The target was the SH3 domain-binding glutamic acid-rich-like protein from teleost fish.

Target sequence: MSVVVYFSSAGGSREVKQQQNEIFQFLDAKKIIYRTLDITQSPDLKDEMRKKVGNPSAIPPQVFNGDKYCGDYQAFFNAVEDGKPEKFFKL

Starting minibinder: SIVEEIKRLIAEFRERVAEALAEVNRVVSSEEPREVVEELKDEVSELKSEVVIQALKYLVAAKSPEEKRLVKELLNLAKNLRHAKQKVKRLLQ

Computed backbone of the complex, before any changes:
């Protein structure tokens, strides 16, 4: 069981950077163990993210737990609004 | 205390959010240069992120029903800013 966050360390919009930071801040605050994959490090990682999501236009952040797709930022924020963001991560 | 901390944040953010929403309404109903509209979009987005970060911090810490209710108030402010940001983004399309 492992939370993985595909993100962009550079070149992303200000909004994408804010969204990524919100997810990281929550994971850190809850002390949830996670890994990151920076799609700016390889075109293969960007393609991998889009293939796993099933959307050739997918943009970061995208979150997985093992083989399970957790969702994008909107899904995370919906879970936050419901007061249960940890459920988004399928822990 | 956590309750007093959240109440102070709500009071500050409520005032700042009201100012931002008023500015969005003014800009949406006027013809402003693209640079002004883009700057407003960024300001609203940054304020929303500020509110969300604080809401997440206290969502993790909140234990009592009162603390949880106050966190929900912060999240409602963030929701209002998200909707306002969407209005501004439509002007840029």
């Amino acid at each position: 069981m492992s939370v993985v966050v595909y993100f962009s360390s550079a070149g992303g919009s200000r909004e994408v950077k804010q969204q990524q930071n919100e997810i990281f801040q929550f994971l850190d605050a809850k002390k949830i163990i996670y890994r990151t994959l920076d799609i700016t490090q390889s075109p293969d990682l960007k393609d991998e993210m889009r293939k796993k999501v099933g959307n050739p236009s997918a943009i970061p952040p995208q979150v997985f737990n093992g083989d399970k797709y957790c969702g994008d930022y909107q899904a995370f924020f919906n879970a936050v609004e419901d007061g249960k963001p940890e459920k988004f991560f399928k822990l | 205390s956590i309750v007093e901390e959240i109440k102070r944040l709500i009071a500050e953010f409520r005032e700042r959010v009201a100012e931002a929403l008023a500015e969005v309404n003014r800009v949406v109903s006027s013809e402003e240069p693209r640079e002004v509209v883009e700057e407003l979009k960024d300001e609203v987005s940054e304020l929303k992120s500020e509110v969300v970060i604080q809401a997440l911090k206290y969502l993790v810490a909140a234990k009592s029903p009162e603390e949880k209710r106050l966190v929900k108030e912060l999240l409602n402010l963030a929701k209002n800013l998200r909707h306002a940001k969407q209005k501004v983004k439509r002007l840029l399309q």

Every structure and effect described here was predicted, and none came from a binding experiment.

The first mutant carried Lys89→Arg, in the binder's third helix, where lysine formed a salt bridge with the target's Glu15. Predicted stability stayed about the same, and the starting design remained the parent sequence. Arginine made the same bridge, so either positive side chain seemed to serve.

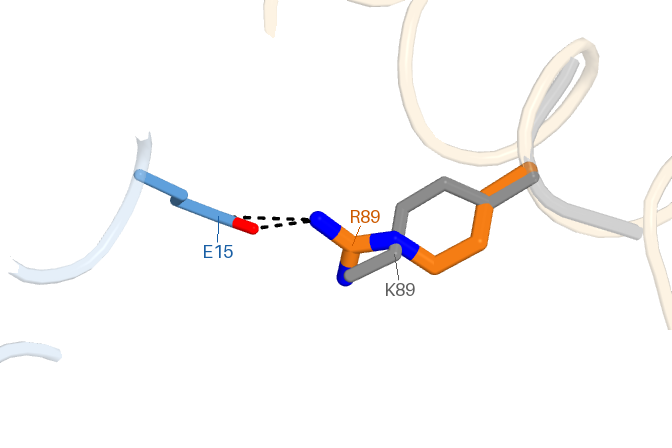
Lys89→Arg beside target Glu15, with the old side chain in gray, the new one in orange and the target in blue. Dashes in these pictures mark polar contacts in a single prediction; the discussion ignores those that don't recur across predictions.

Next came Leu59→Tyr/Arg82→Phe. Leu59, in the second helix, rested on target Pro85, while Arg82, in the third, lay against target Phe77 and paired with Glu81. The mutations were predicted to stabilize the complex, and this mutant became the parent sequence. Tyr59 reached target Phe26, Pro85 and Glu86, hydrogen bonding to Glu86 and the Gly83 backbone, while Phe82 settled against target Gln74 and Phe77. The rings may have covered nonpolar surface better, though this mutant alone could not apportion the credit.

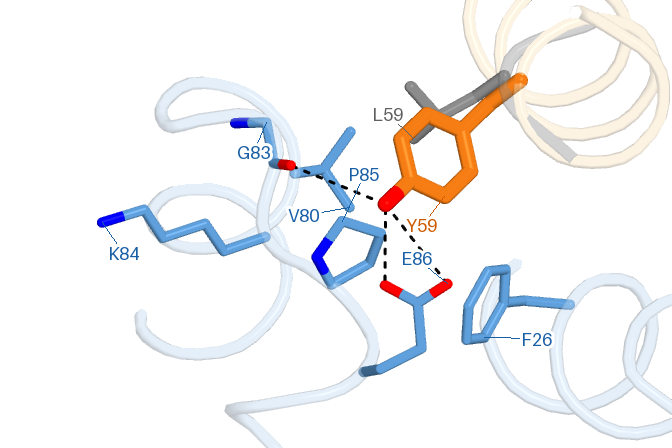
Leu59→Tyr among target residues including Phe26, Gly83, Pro85 and Glu86.

Glu50→Lys/Leu56→Ile changed a second-helix glutamate with no lasting target contact and a leucine that touched target Phe26, Phe76 and Val80. No gain or loss was predicted. Lys50 also stayed free, and Ile56 kept only Phe26. New packing of binder Ile53 against target Glu22 and Gln25 may have compensated.

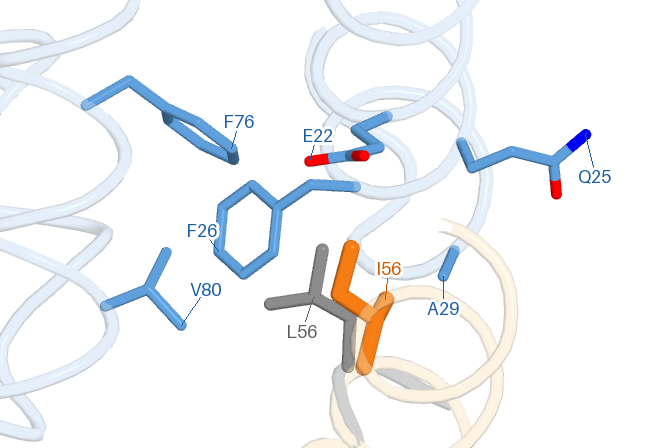
Leu56→Ile near target Phe26, Phe76 and Val80.

In Ser49→Asn/Lys85→Ala, the second-helix serine had touched target Gln18 and hydrogen bonded to Glu22, and the third-helix lysine had paired with target Glu15. The prediction hardly moved. Asn49 kept the serine's contacts and added a bond to the Gln18 backbone, while Ala85 let go of Glu15 and binder Ser45 lost its bond to Gln18. Those losses were presumably minor or offset.

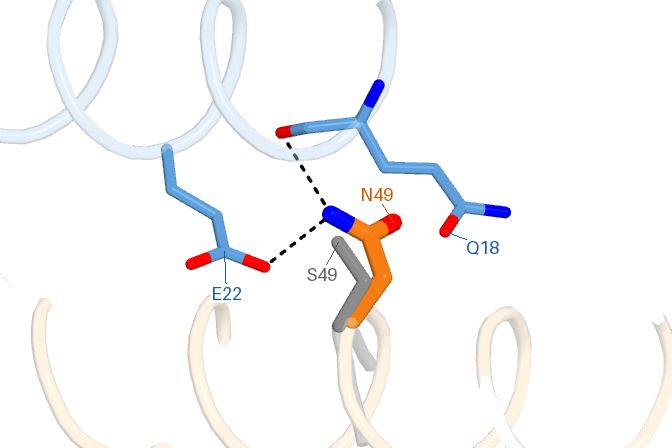
Ser49→Asn with target Gln18 and Glu22.

Ser49→Gln put a longer amide in place of the same serine, beside target Gln18 and Glu22. The result was a large predicted loss. Glutamine touched both residues but made no hydrogen bond to Glu22, perhaps because its extra carbon carried the amide too far. Binder Ser45 also lost its bond to Gln18, and Lys85 its packing against target Glu15.

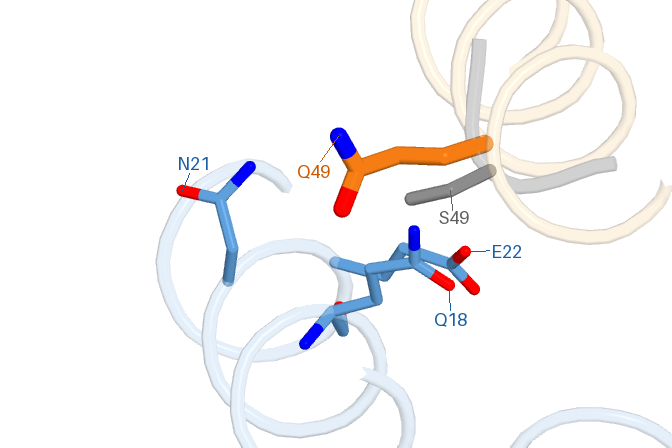
Ser49→Gln with target Gln18, Asn21 and Glu22.

Lys48→Asn/Leu75→Thr replaced a second-helix lysine that paired with target Glu22 and hydrogen bonded to Tyr73, along with a third-helix leucine resting on target Val80. The complex was predicted to be about as stable as before. Asn48 only grazed target Phe77, Thr75 met Val80 and Glu81, and binder Phe82 picked up Tyr73. The lysine's polar contacts appeared replaceable in this combination.

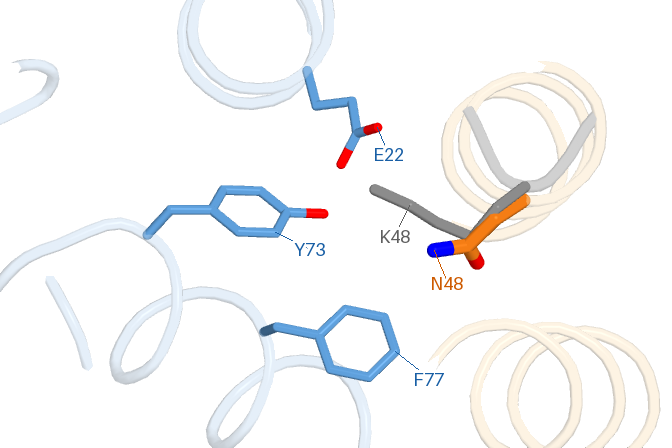
Lys48→Asn beside target Glu22, Tyr73 and Phe77.

Val52→Asn altered a second-helix valine lying against target Glu22 and Phe77. It was predicted to destabilize the complex sharply. Asparagine kept both neighbors and hydrogen bonded to Glu22 and Tyr73, but this probably failed to repay the cost of stripping water from an amide beside an aromatic surface. Elsewhere, binder Asp42 lost its salt bridge to target Arg14, and Leu56 and Tyr59 lost some packing.

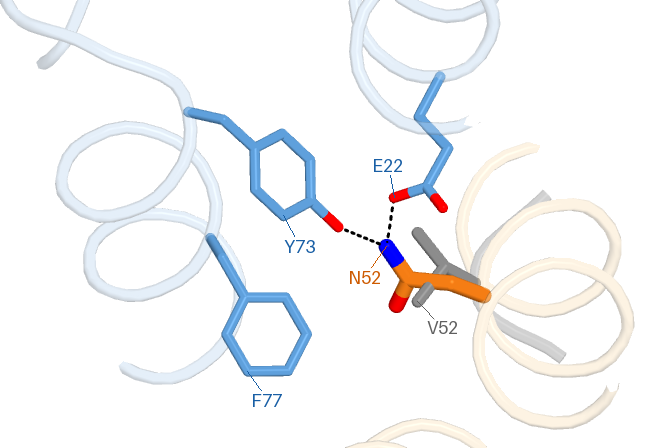
Val52→Asn with target Glu22, Tyr73 and Phe77.

Leu56→Ile was then tried alone, at the position touching target Phe26, Phe76 and Val80. Its predicted effect was neutral. Again isoleucine held only Phe26 while binder Ile53 gained target Glu22 and Gln25, suggesting that packing could be redistributed along this helix.

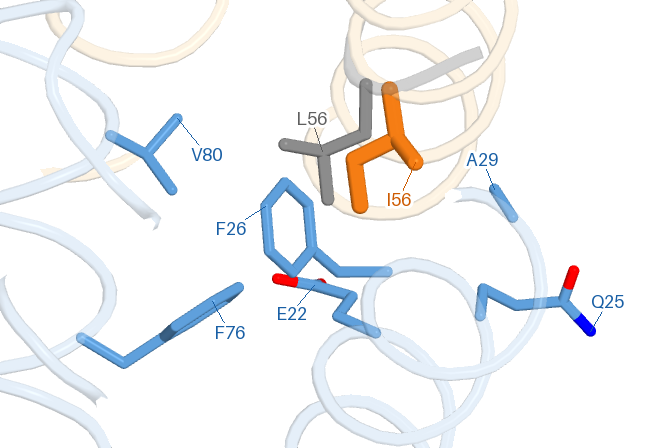
Leu56→Ile amid target residues including Glu22, Phe26, Phe76 and Val80.

Val60→Tyr/Leu75→Trp enlarged a second-helix valine touching target Phe26, Ala29 and Lys30, and the leucine on target Val80. A large loss of stability was predicted. Tyr60 kept those neighbors and bonded to the Phe26 backbone, and Trp75 spread across target Phe77, Val80 and Glu81, but binder Tyr59 lost its hold on target Glu86. The added bulk may have shifted the binder, with either or both mutations responsible.

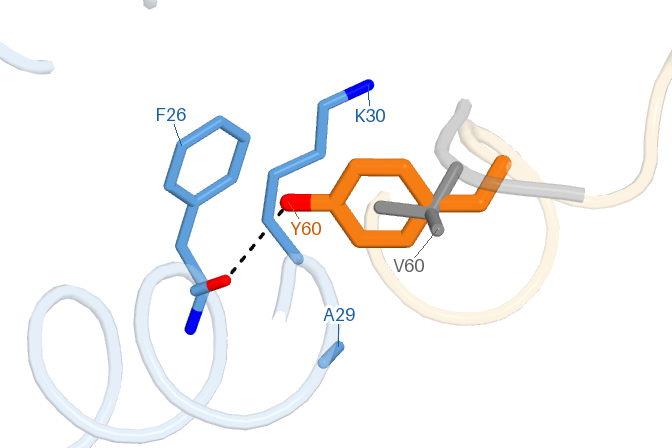
Val60→Tyr against target Phe26, Ala29 and Lys30.

Lys72→His changed a third-helix residue that made no persistent contact with the target. Predicted stability was essentially unchanged. Histidine made none either, which likely explains the indifference.

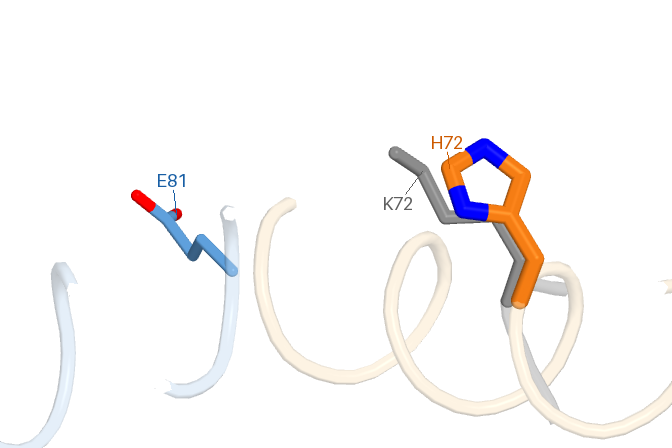
Lys72→His shown with target Glu81.

Phe82→Asn removed the ring lying on target Gln74 and Phe77. This brought neither a predicted gain nor a loss. Asparagine still touched Phe77, so an aromatic side chain did not seem necessary here.

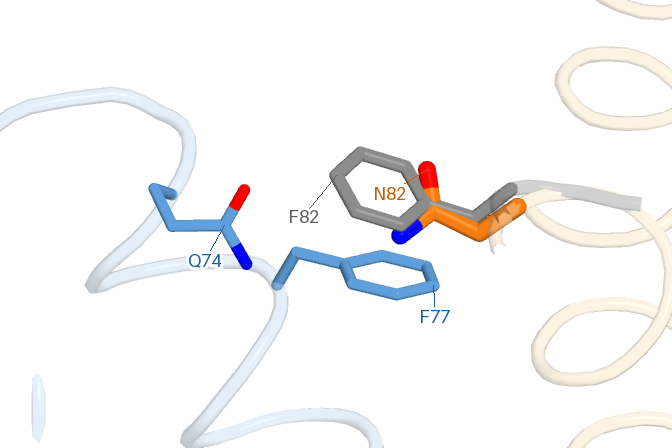
Phe82→Asn beside target Gln74 and Phe77.

Tyr59→Leu restored the original residue where tyrosine engaged target Phe26, Gly83, Pro85 and Glu86. The mutant came out level with the parent sequence in predicted stability. Leucine touched Gly83 and Pro85 without hydrogen bonds. Together with the previous mutant, this hinted that the earlier gain owed more to removing Arg82 than to either ring. The parent sequence kept Tyr59 and Phe82.

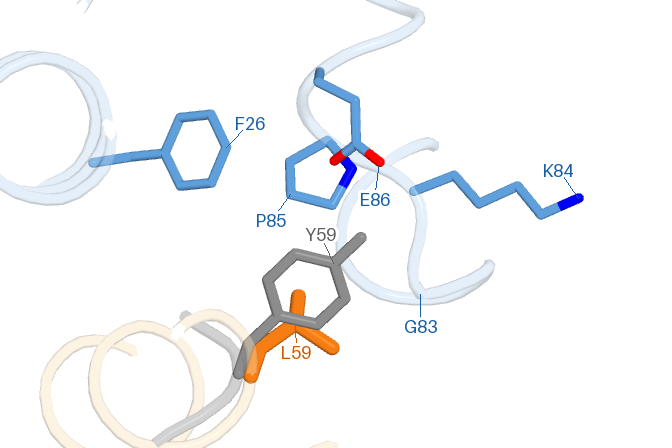
Tyr59→Leu near target Phe26, Gly83, Pro85 and Glu86.

Glu46→Gln neutralized a second-helix residue that only brushed target Gln18. No real change was predicted. Glutamine formed a hydrogen bond to Gln18, possibly worth little more than the bonds to water it replaced.

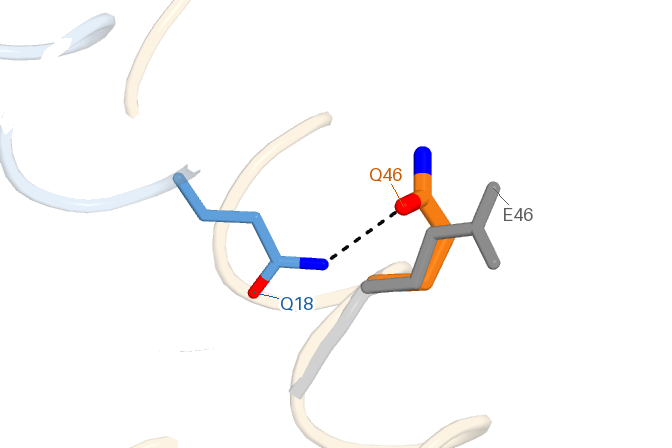
Glu46→Gln next to target Gln18.

Ser45→Asn/Lys85→Met replaced the second-helix serine bonded to target Gln18 and the lysine paired with target Glu15. Predicted stability held steady. Asn45 preserved the Gln18 bond, and both new side chains leaned on Glu15, as did binder Lys89, perhaps making up for the missing salt bridge.

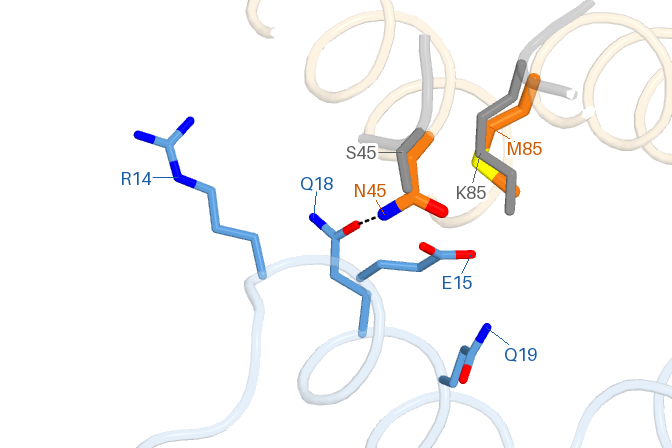
Ser45→Asn/Lys85→Met with target Arg14, Glu15, Gln18 and Gln19.

Ile53→Leu reshaped a second-helix side chain in glancing contact with target Asn21 and Glu22. It was predicted to leave stability much as it was. Leucine sat more closely against target Glu22 and Gln25, but these polar neighbors may offer little reward for hydrophobic packing.

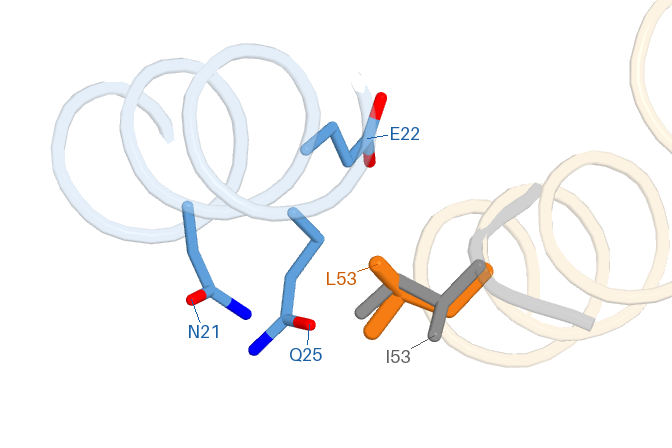
Ile53→Leu beside target Asn21, Glu22 and Gln25.

Ser49→Gly removed the side chain that touched target Gln18 and bonded to Glu22. The predicted loss was large. Glycine scarcely reached either residue, and binder Ser45 lost its Gln18 bond. That bond had also vanished in the tolerated asparagine mutant, so the missing bond to Glu22 was the likelier cause, perhaps compounded by glycine's tendency to loosen helices.

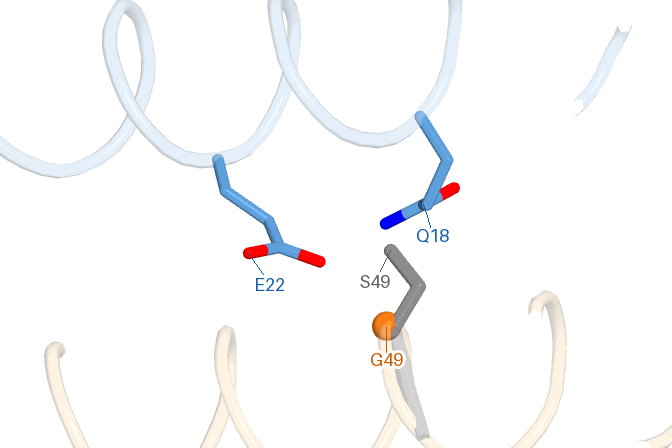
Ser49→Gly with target Gln18 and Glu22.

Val52→Phe placed a ring where valine met target Glu22 and Phe77. It was predicted to stabilize the complex and joined the parent sequence. Phenylalanine kept both contacts and extended to target Phe76 and Val80, while binder Leu56 gained packing against Glu22 and Tyr59 against Gly83. It probably filled a hydrophobic patch that valine had only partly covered and asparagine had suited poorly.

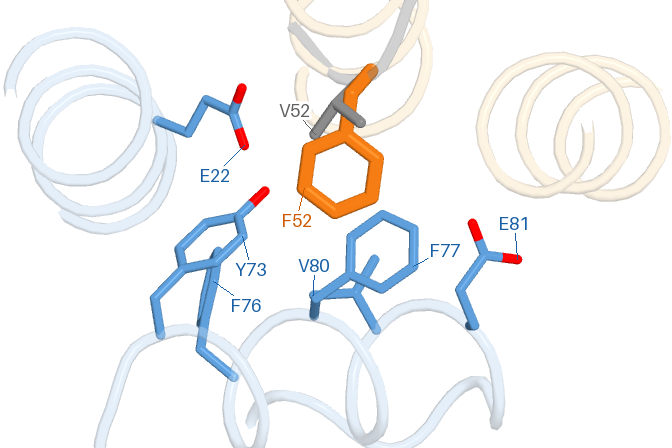
Val52→Phe among target residues including Glu22, Phe76, Phe77 and Val80.

On this new parent sequence, Lys85→Met removed the charge paired with target Glu15. The prediction showed no appreciable change, and lysine stayed. Methionine lay against Glu15 instead, further suggesting that this salt bridge contributed little.

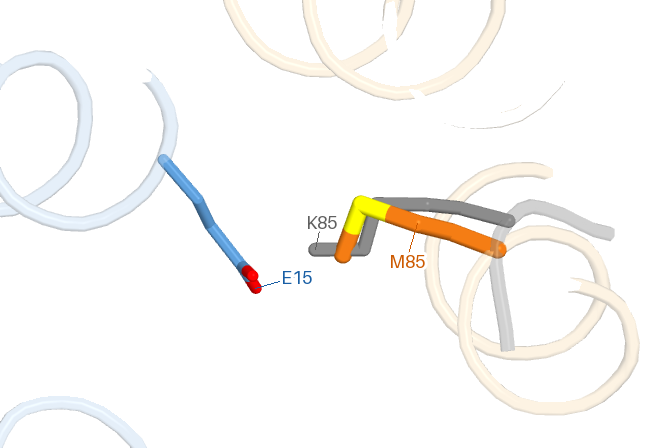
Lys85→Met beside target Glu15.

The best design carried Val52→Phe/Leu59→Tyr/Arg82→Phe, with a confidently modelled interface and a large predicted gain over the start.

Final sequence: SIVEEIKRLIAEFRERVAEALAEVNRVVSSEEPREVVEELKDEVSELKSEVFIQALKYYVAAKSPEEKRLVKELLNLAKNLFHAKQKVKRLLQ

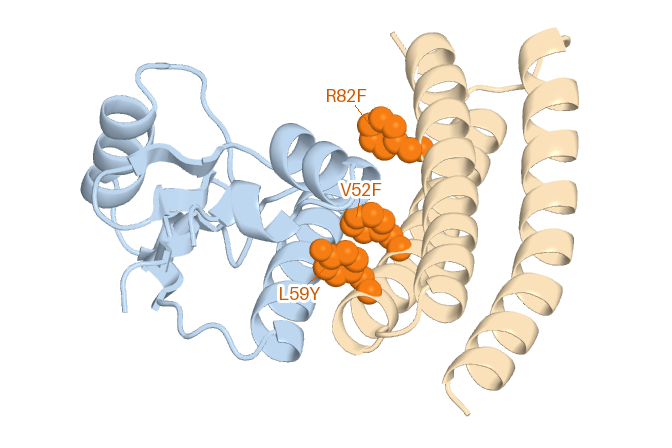
The whole final complex, with the target in pale blue, the binder in pale orange and the side chains from Val52→Phe/Leu59→Tyr/Arg82→Phe as orange spheres.

Against this target, the predictions favored a second helix that covered the nonpolar surface of target Phe26, Phe76, Phe77 and Val80 while hydrogen bonding to Glu22. The clearest preferences in the binder were a large hydrophobic residue, phenylalanine, at position 52 and a short hydrogen bond donor, serine or asparagine, at 49. Leucine or isoleucine served at 56, tyrosine or leucine at 59, and an uncharged residue seemed preferable to arginine at 82. Binder positions 85 and 89, facing target Glu15, tolerated the substitutions tried.

The predictions argued against asparagine at 52, glycine or glutamine at 49, and bulky rings at 60 and 75 together. Extra hydrogen bonds or contacts did not by themselves bring a predicted gain, which seemed to depend on a side chain matching both the space and the polarity of its site.